Scientist: Which surface of the target does this antibody Fv cover?

Colleague: A mostly helical patch and a short loop on a DUF3791 domain-containing protein from the FCB group. Every structure and outcome here is computed, with no affinity measured.

Scientist: The target sequence is MTYEQLDFTTYCIGLLACRLGMNQRDVYDKLKESSILDDYIVKAYEVLHTFSSDYIADDLLGYMKEKGVIE

The starting design is VH: QVQLVQSGAEMKKPGSSVKVSCKASGGTFNKFNIDWVRQAPGQGLEWMGGINMEFGTTKYAEKFQGRLTITADRATNTAYMELSSLRFEDTAIYYCARDSAEYSALGNMAYWGQGTLVTVSS VL: DIVMTQSPLSLPVTPGEPASISCRSNQSLEFGPGKTALNWYLQRPGQSPQVLIYFVYKQAPGVPDRFSGSGSGTDFTLKISRVEAEDVGVYYCMQIAQLPATFGPGTKVDIK

The predicted pose of the binder on its target:
């Protein structure tokens, strides 16, 4: 994981924590459990970091719901 | 009813700089991206770079690194590009474009300005 | 940089008939399951470009249903089911899978 990928991952966790009303540790755990963190946020950094904050947050929420880690 | 209005055509000499403005109106405020794309006479489209209006972060095509500066005035939803050390091959129509709220991402151009012709001649 | 190519570069058409434009990339544009960063634009004569299709097949608002996109990985197609006179212009595919964003060379569609 590069510095840029780590910084982006931290940013995404913060966005989701705000949207879900959850602490960042719980968001991290859900993203790790669902493999979204490693297989999507980190791996697709080149595309995803160009998304605006609302768009990436909506995209990730949809993916988490699809994976069943949120309602 | 998103609209992008660009500044007028420019006649420039080699070695000088040009600054083009792009004022966005309508749609969402401050949560969009502005990209700059140019088109030389009779040629295709070339992405130059863009700016995230929410955070002010910029990205540039490596070809333009060091010559291109993209800035913004978020209070007026206006983006600017400045291209320095102009050459004859920089003669082109320069477009700004912004994304849509539905697919908001840098490079995901939905609404385009009218274009600004920049002519570089001696 | 990701290189985009298009075929054909010039496409004469008869109104009412279908048309098909091919676009290829030298690297995969896939960034997630069912997620591919390829858009289509139309530039009519004397006009600014306009978006037709986002992410391979997602029609932009206000774009007629006769325009559709398909493809995956490195190979993509824009189809016009029934060409109309207003469809003349240059069609560009463009990738945003990797910066810098890059366009194909364009396919000029003209009436025969």
């Amino acid at each position: 994981m590069t510095y840029e990928q780590l910084d982006f991952t931290t940013y995404c966790i913060g966005l989701l924590a705000c949207r879900l009303g959850m602490n960042q540790r719980d968001v991290y755990d859900k993203l790790k459990e669902s493999s979204i963190l490693d297989d999507y946020i980190v791996k697709a950094y080149e595309v995803l970091h160009t998304f605006s904050s609302d768009y990436i947050a909506d995209d990730l929420l949809g993916y988490m719901k699809e994976k069943g880690v949120i309602e | 009813q998103v609209q992008l209005v660009q500044s007028g055509a420019e006649m420039k000499k080699p070695g000088s700089s040009v600054k083009v403005s792009c004022k966005a109106s309508g749609g969402t405020f401050n949560k969009f991206n502005i990209d700059w794309v140019r088109q030389a006479p009779g040629q295709g489209l070339e992405w130059m770079g863009g700016i995230n209006m929410e955070f002010g972060t910029t990205k540039y095509a490596e070809k333009f690194q060091g010559r291109l500066t993209i800035t913004a005035d978020r209070a007026t939803n206006t983006a600017y590009m400045e291209l320095s050390s102009l050459r004859f091959e920089d003669t082109a129509i320069y477009y700004c474009a912004r994304d849509s709220a539905e697919y908001s991402a840098l490079g995901n151009m939905a609404y385009w300005g009218q274009g600004t012709l920049v002519t570089v001649s001696s | 940089d990701i290189v985009m190519t298009q075929s054909p570069l010039s496409l004469p058409v008869t109104p009412g008939e279908p048309a098909s434009i091919s676009c290829r990339s030298n690297q995969s544009l896939e960034f997630g399951p069912g997620k591919t960063a390829l858009n289509w634009y139309l530039q009519r004569p004397g006009q600014s470009p306009q978006v037709l299709i986002y992410f391979v097949y997602k029609q932009a608002p206000g774009v007629p249903d006769r325009f559709s996109g398909s493809g995956s990985g490195t190979d993509f197609t824009l189809k016009i089911s029934r060409v109309e006179a207003e469809d003349v212009g240059v069609y560009y595919c463009m990738q945003i899978a990797q910066l810098p964003a890059t366009f194909g060379p364009g396919t000029k569609v003209d009436i025969k």

I'll number each chain sequentially, marking antibody residues H: or L: and leaving target residues unprefixed. Does H:Tyr103Phe with H:Ala105Lys compromise binding?

Colleague: Yes, the prediction is weaker. In CDR-H3, H:Tyr103 rests on Tyr55 and H:Ala105 on Phe51. The variant has no reliable pose; lysine may crowd Phe51, but either mutation could be responsible.

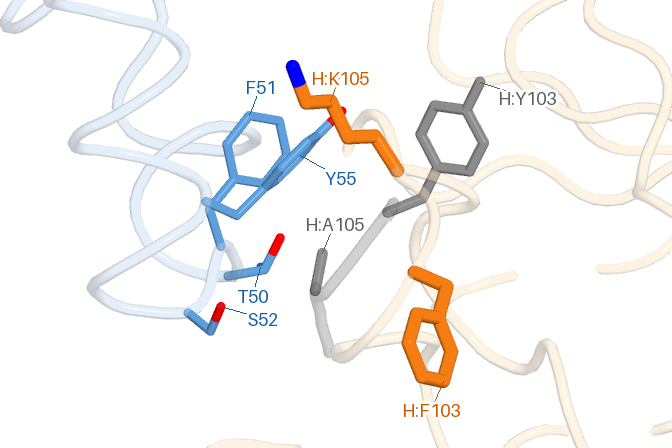
H:Tyr103Phe and H:Ala105Lys are overlaid on the earlier pose near Phe51 and Tyr55, with old side chains gray, new ones orange and target residues blue. Throughout, dashed lines are the polar contacts of just the one model drawn; the discussion ignores those that don't recur across predictions.

Scientist: Rank H:Asn33Asp with H:Tyr103Phe against the baseline, still our starting design.

Colleague: The baseline is predicted to bind far more strongly. H:Asn33 in CDR-H1 grazes Thr50 and Ser52, where a charge may be unwelcome. The variant's pose is uncertain, and H:Tyr103Phe could share the blame.

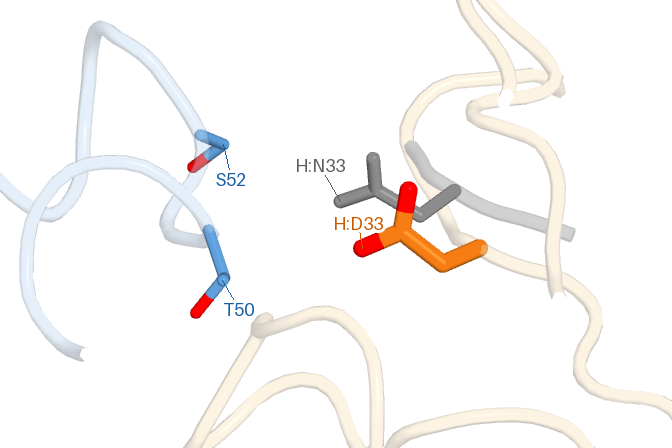
H:Asn33Asp is shown beside Thr50 and Ser52.

Scientist: Does the variant with L:Phe31Tyr and L:Pro33Gly bind less well?

Colleague: No, it is predicted to bind far better and becomes the baseline. In CDR-L1, the new tyrosine keeps phenylalanine's packing on Tyr40, Val47 and Leu48, trading Phe51 for Ala44. Glycine gives up most of proline's contact with Tyr63, while L:Lys35 switches from packing on Tyr40 to hydrogen bonding with it. A more flexible loop may settle better, though neither mutation can be credited alone.

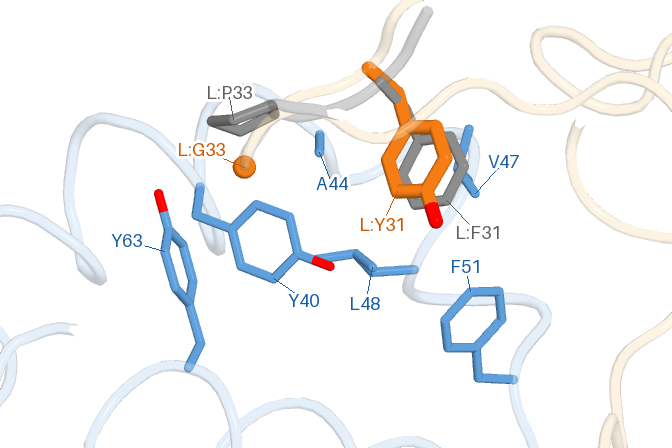
L:Phe31Tyr and L:Pro33Gly are shown with Tyr40, Ala44, Val47, Leu48, Phe51 and Tyr63.

Scientist: How does H:Ser104Asp compare in affinity?

Colleague: It falls far short in the prediction. This CDR-H3 serine hydrogen bonds to Ser52 through both backbone and side chain. Aspartate yields no dependable pose, perhaps because that close fit cannot take a larger, charged group.

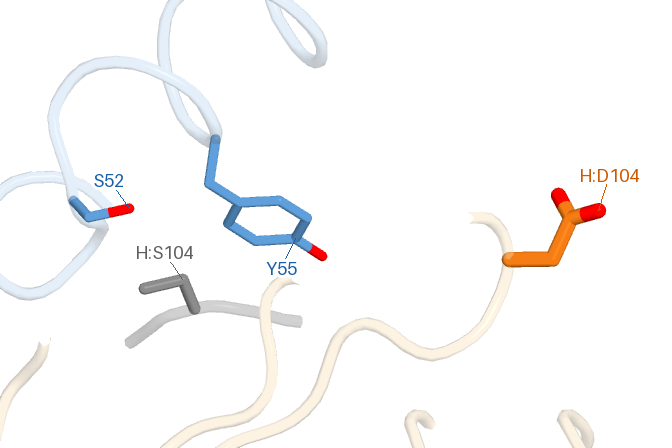
H:Ser104Asp is overlaid on the earlier pose near Ser52 and Tyr55.

Scientist: Does H:Ala105Thr compromise binding?

Colleague: Yes, severely, by the prediction. Threonine keeps alanine's packing on Phe51 and adds hydrogen bonds to Thr50, and L:Tyr31 reaches Phe51 too. Those gains don't explain the loss; possibly a branched side chain strains the loop.

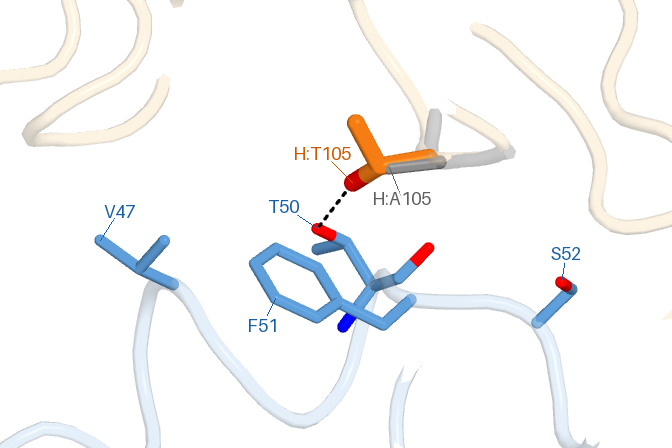
H:Ala105Thr is shown among Val47, Thr50, Phe51 and Ser52.

Scientist: Which binds more strongly, H:Glu102Met with H:Ser104Thr or the baseline?

Colleague: The baseline, by a wide predicted margin. H:Glu102 only brushes Tyr55, whereas H:Ser104 holds Ser52. Threonine's extra methyl might disturb that hold, but the pose is unreliable and the two effects are inseparable.

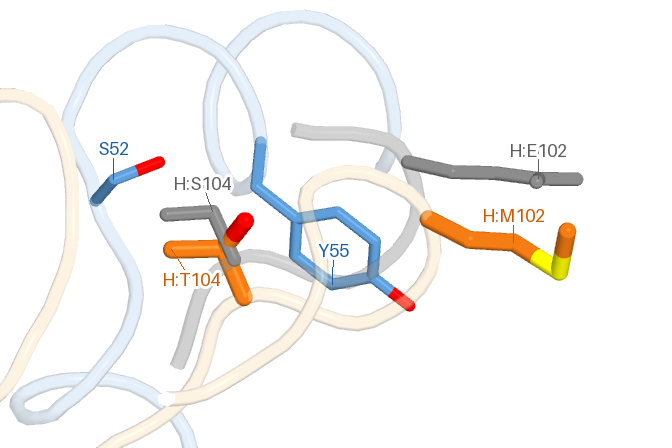
H:Glu102Met and H:Ser104Thr are shown near Ser52 and Tyr55.

Scientist: Does the H:Asn52Leu variant bind less well?

Colleague: No, it is expected to bind better, so it carries forward. The CDR-H2 asparagine has no lasting contact, while leucine packs on Thr50, plausibly covering its methyl group. H:Glu54 gains packing and a backbone hydrogen bond at Ser53, although H:Ser104 loses one bond to Ser52.

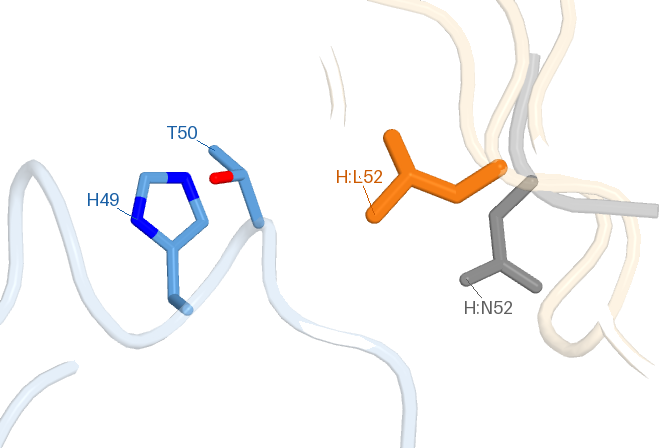
H:Asn52Leu is shown beside His49 and Thr50.

Scientist: I'd like to know how L:Gly32Asn with L:Ala97Glu compares.

Colleague: Its predicted affinity is far lower. L:Gly32 sits lightly against Tyr40, and L:Ala97, in CDR-L3, against Glu46 and Val47. No convincing pose emerges. Asparagine might restrict the loop, or glutamate might repel Glu46.

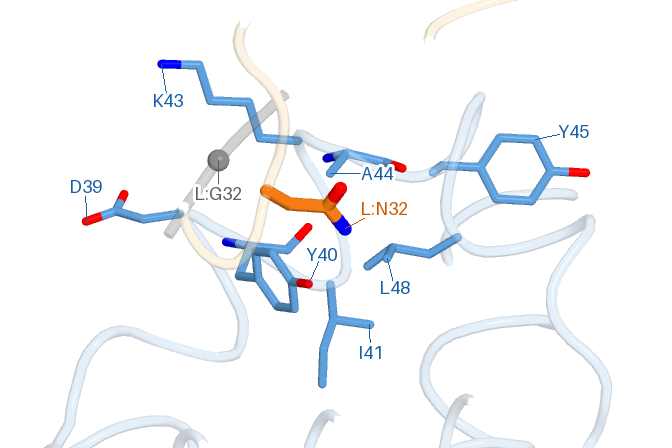
L:Gly32Asn is overlaid on the earlier pose near Asp39, Tyr40, Lys43 and Ala44.

Scientist: Does H:Glu54Pro with L:Ile96Val compromise binding?

Colleague: Yes, the predicted loss is large. Proline, with no polar side chain, loses glutamate's hydrogen bonds and packing at Ser53. Both isoleucine and valine merely skim Val47, so I suspect the proline, though this trial doesn't isolate it.

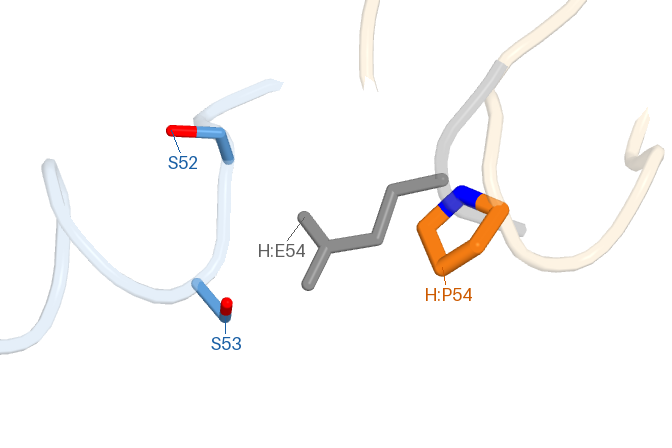
H:Glu54Pro is shown near Ser52 and Ser53.

Scientist: Rank L:Tyr31His with L:Ala97Tyr against the baseline.

Colleague: The baseline appears far stronger. Histidine keeps Tyr40 and Ala44 but loses Val47 and Leu48, which probably prefer a larger, less polar ring. The added tyrosine hardly reaches Val47. The pose also shifts, and H:Ser104 loses a hydrogen bond to Ser52.

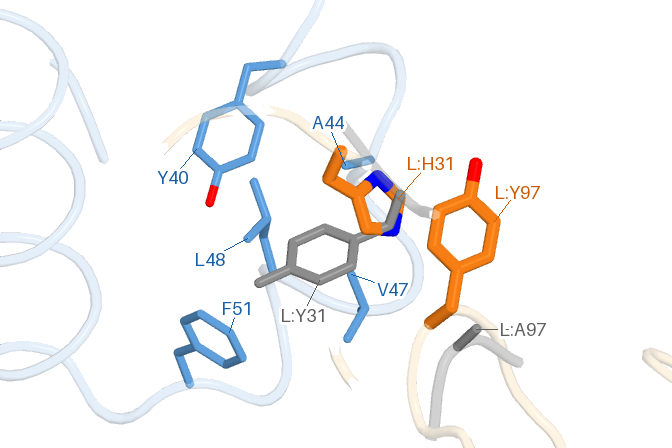
L:Tyr31His and L:Ala97Tyr are shown with Tyr40, Ala44, Val47, Leu48 and Phe51.

Scientist: Does H:Leu52Ala with H:Phe55Gly bind less well?

Colleague: Yes, much less well in the model. Shrinking both CDR-H2 side chains removes their packing on Thr50 and Tyr11 respectively, and H:Glu54 stops packing on Ser53. The lost nonpolar contact is the likely cost.

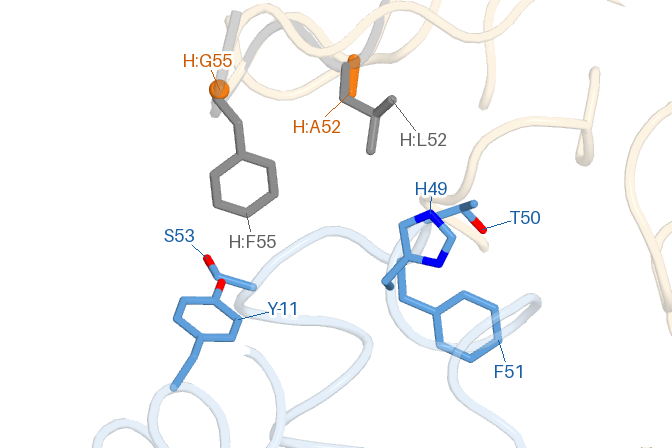
H:Leu52Ala and H:Phe55Gly are shown near Tyr11, Thr50 and Ser53.

Scientist: How does H:Leu52Glu compare?

Colleague: It falls far below the baseline in predicted affinity, with no trustworthy pose. Where leucine covers Thr50, glutamate would presumably bury a charge without a partner.

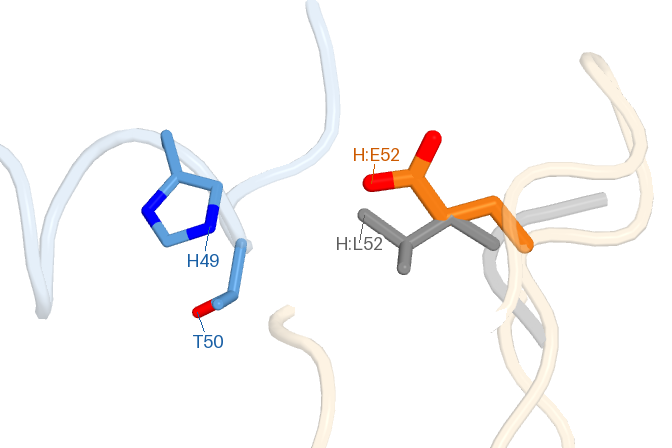
H:Leu52Glu is overlaid on the earlier pose beside His49 and Thr50.

Scientist: Does H:Lys31Thr with H:Leu52Ile compromise binding?

Colleague: Yes, it is predicted to be weaker. Isoleucine still packs on Thr50, but threonine in CDR-H1 exchanges lysine's salt bridge with Asp54 for a faint touch on Ser52. That may explain it, although isoleucine's shape could also matter.

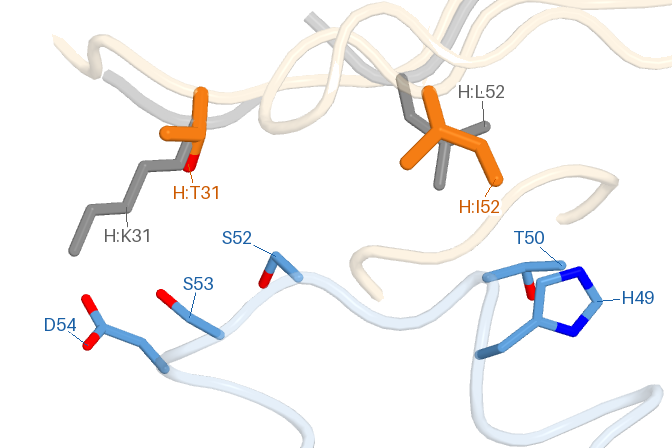
H:Lys31Thr and H:Leu52Ile are shown with Thr50, Ser52 and Asp54.

Scientist: Which is stronger, H:Tyr103Leu with H:Ser104Arg or the baseline?

Colleague: The baseline is predicted far stronger. Leucine still packs on Tyr55. Arginine keeps the backbone pairing with Ser52 and gains a salt bridge to Asp54, but loses serine's side-chain hydrogen bond and its packing on Tyr55. The new bridge apparently cannot offset the combined changes.

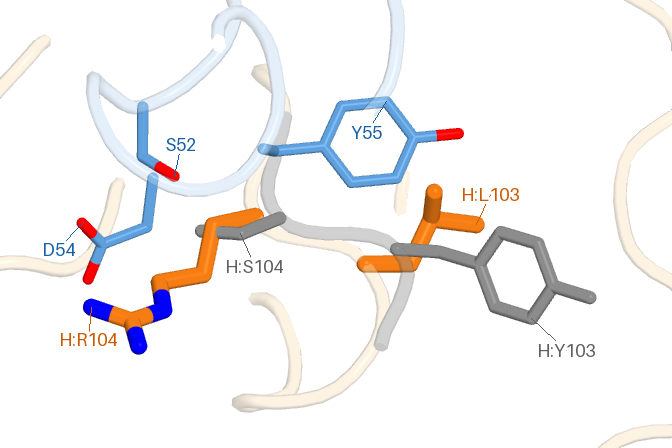
H:Tyr103Leu and H:Ser104Arg are shown with Ser52, Asp54 and Tyr55.

Scientist: Does the H:Glu54Asn variant bind less well?

Colleague: Yes, far less well, as modelled. Asparagine retains a hydrogen bond to Ser53 but loses the packing and the bond to its backbone. Glutamate's reach or charge seems to matter.

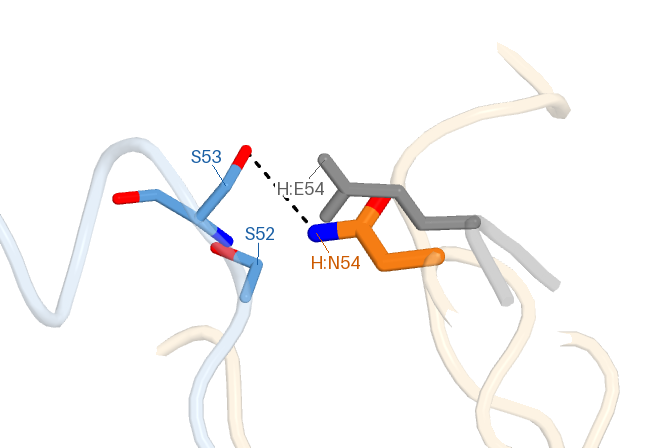
H:Glu54Asn is shown near Ser52 and Ser53.

Scientist: And how does H:Ser104Tyr compare?

Colleague: Its computed binding is far weaker. Tyrosine packs on Ser52 and preserves the backbone pairing, yet loses serine's side-chain hydrogen bond and contact with Tyr55. Like the other replacements here, it may simply be too large.

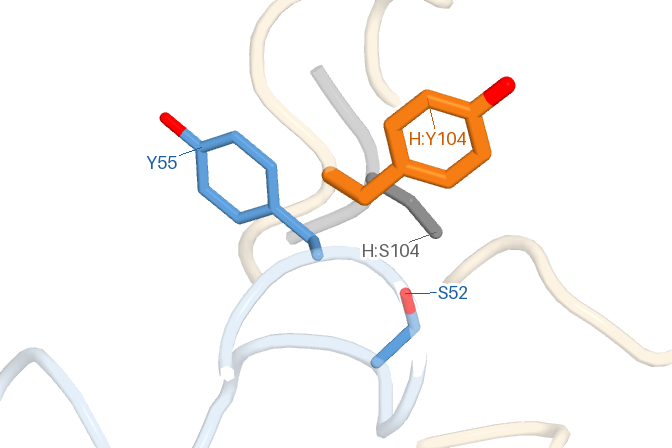
H:Ser104Tyr is shown beside Ser52 and Tyr55.

Scientist: Does H:Ala105Gly with L:Ile96Pro compromise binding?

Colleague: No, it is a predicted improvement and becomes the baseline. Glycine only grazes Thr50 and Phe51, giving up alanine's packing, and proline skims Val47 as isoleucine does. H:Ser104 trades its earlier Ser52 bonds for one to that residue's backbone, and H:Leu106 loses its backbone pairing with Thr50. These contacts don't explain the gain; either mutation might favor a better loop shape.

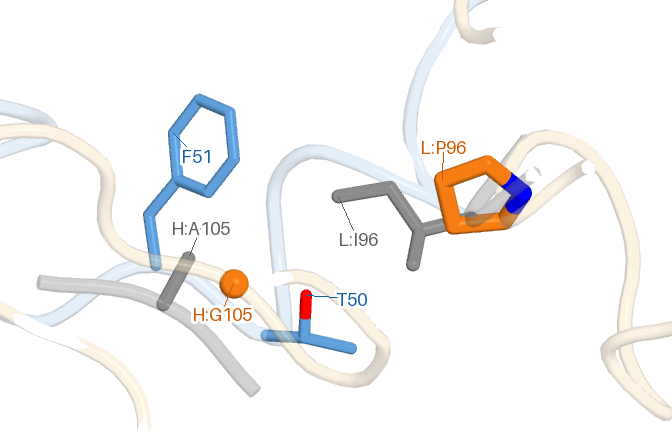
H:Ala105Gly and L:Ile96Pro are shown with Thr50 and Phe51.

Scientist: Which design is best overall?

Colleague: That one, combining L:Phe31Tyr, L:Pro33Gly, H:Asn52Leu, H:Ala105Gly and L:Ile96Pro. It is predicted to bind far better than the start, with a confidently modelled interface. Its sequence is VH: QVQLVQSGAEMKKPGSSVKVSCKASGGTFNKFNIDWVRQAPGQGLEWMGGILMEFGTTKYAEKFQGRLTITADRATNTAYMELSSLRFEDTAIYYCARDSAEYSGLGNMAYWGQGTLVTVSS VL: DIVMTQSPLSLPVTPGEPASISCRSNQSLEYGGGKTALNWYLQRPGQSPQVLIYFVYKQAPGVPDRFSGSGSGTDFTLKISRVEAEDVGVYYCMQPAQLPATFGPGTKVDIK

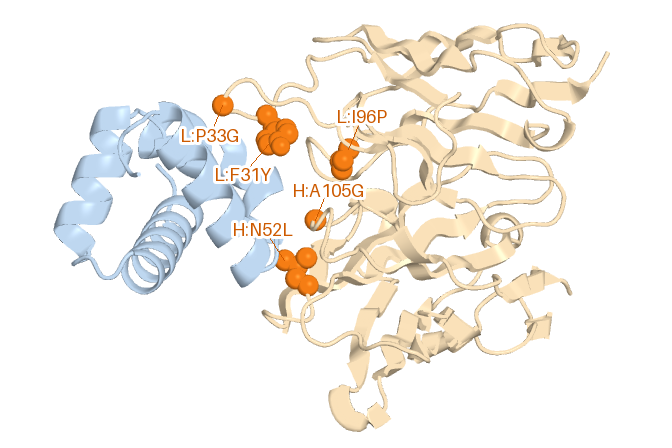
The final complex shows the target in pale blue, the binder in pale orange and side chains differing from the start as orange spheres.

Scientist: So what does this target want from a binder?

Colleague: The predictions favor a close fit around the stretch from Thr50 to Ser53. H:Leu52 and H:Leu106 give Thr50 nonpolar cover, while H:Asn33 bonds to its backbone and H:Lys59 to neighboring His49. Ser52 suits the small hydroxyl side chain of H:Ser104, Ser53 the long carboxylate of H:Glu54, and Tyr11 the ring of H:Phe55.

On the light chain, they favor aromatic L:Tyr31 against Ala44 and Val47, with L:Gly33 pairing with the backbone of Asp39. Positively charged L:Lys35 engages Tyr40 and Asp59, and L:Leu99 rests on Glu46.

They disfavor enlarging H:Ser104, putting threonine where H:Gly105 sits, placing an acid against Thr50 and shortening H:Glu54. Even an added hydrogen bond or salt bridge can accompany weaker predicted binding, so fit appears to come first.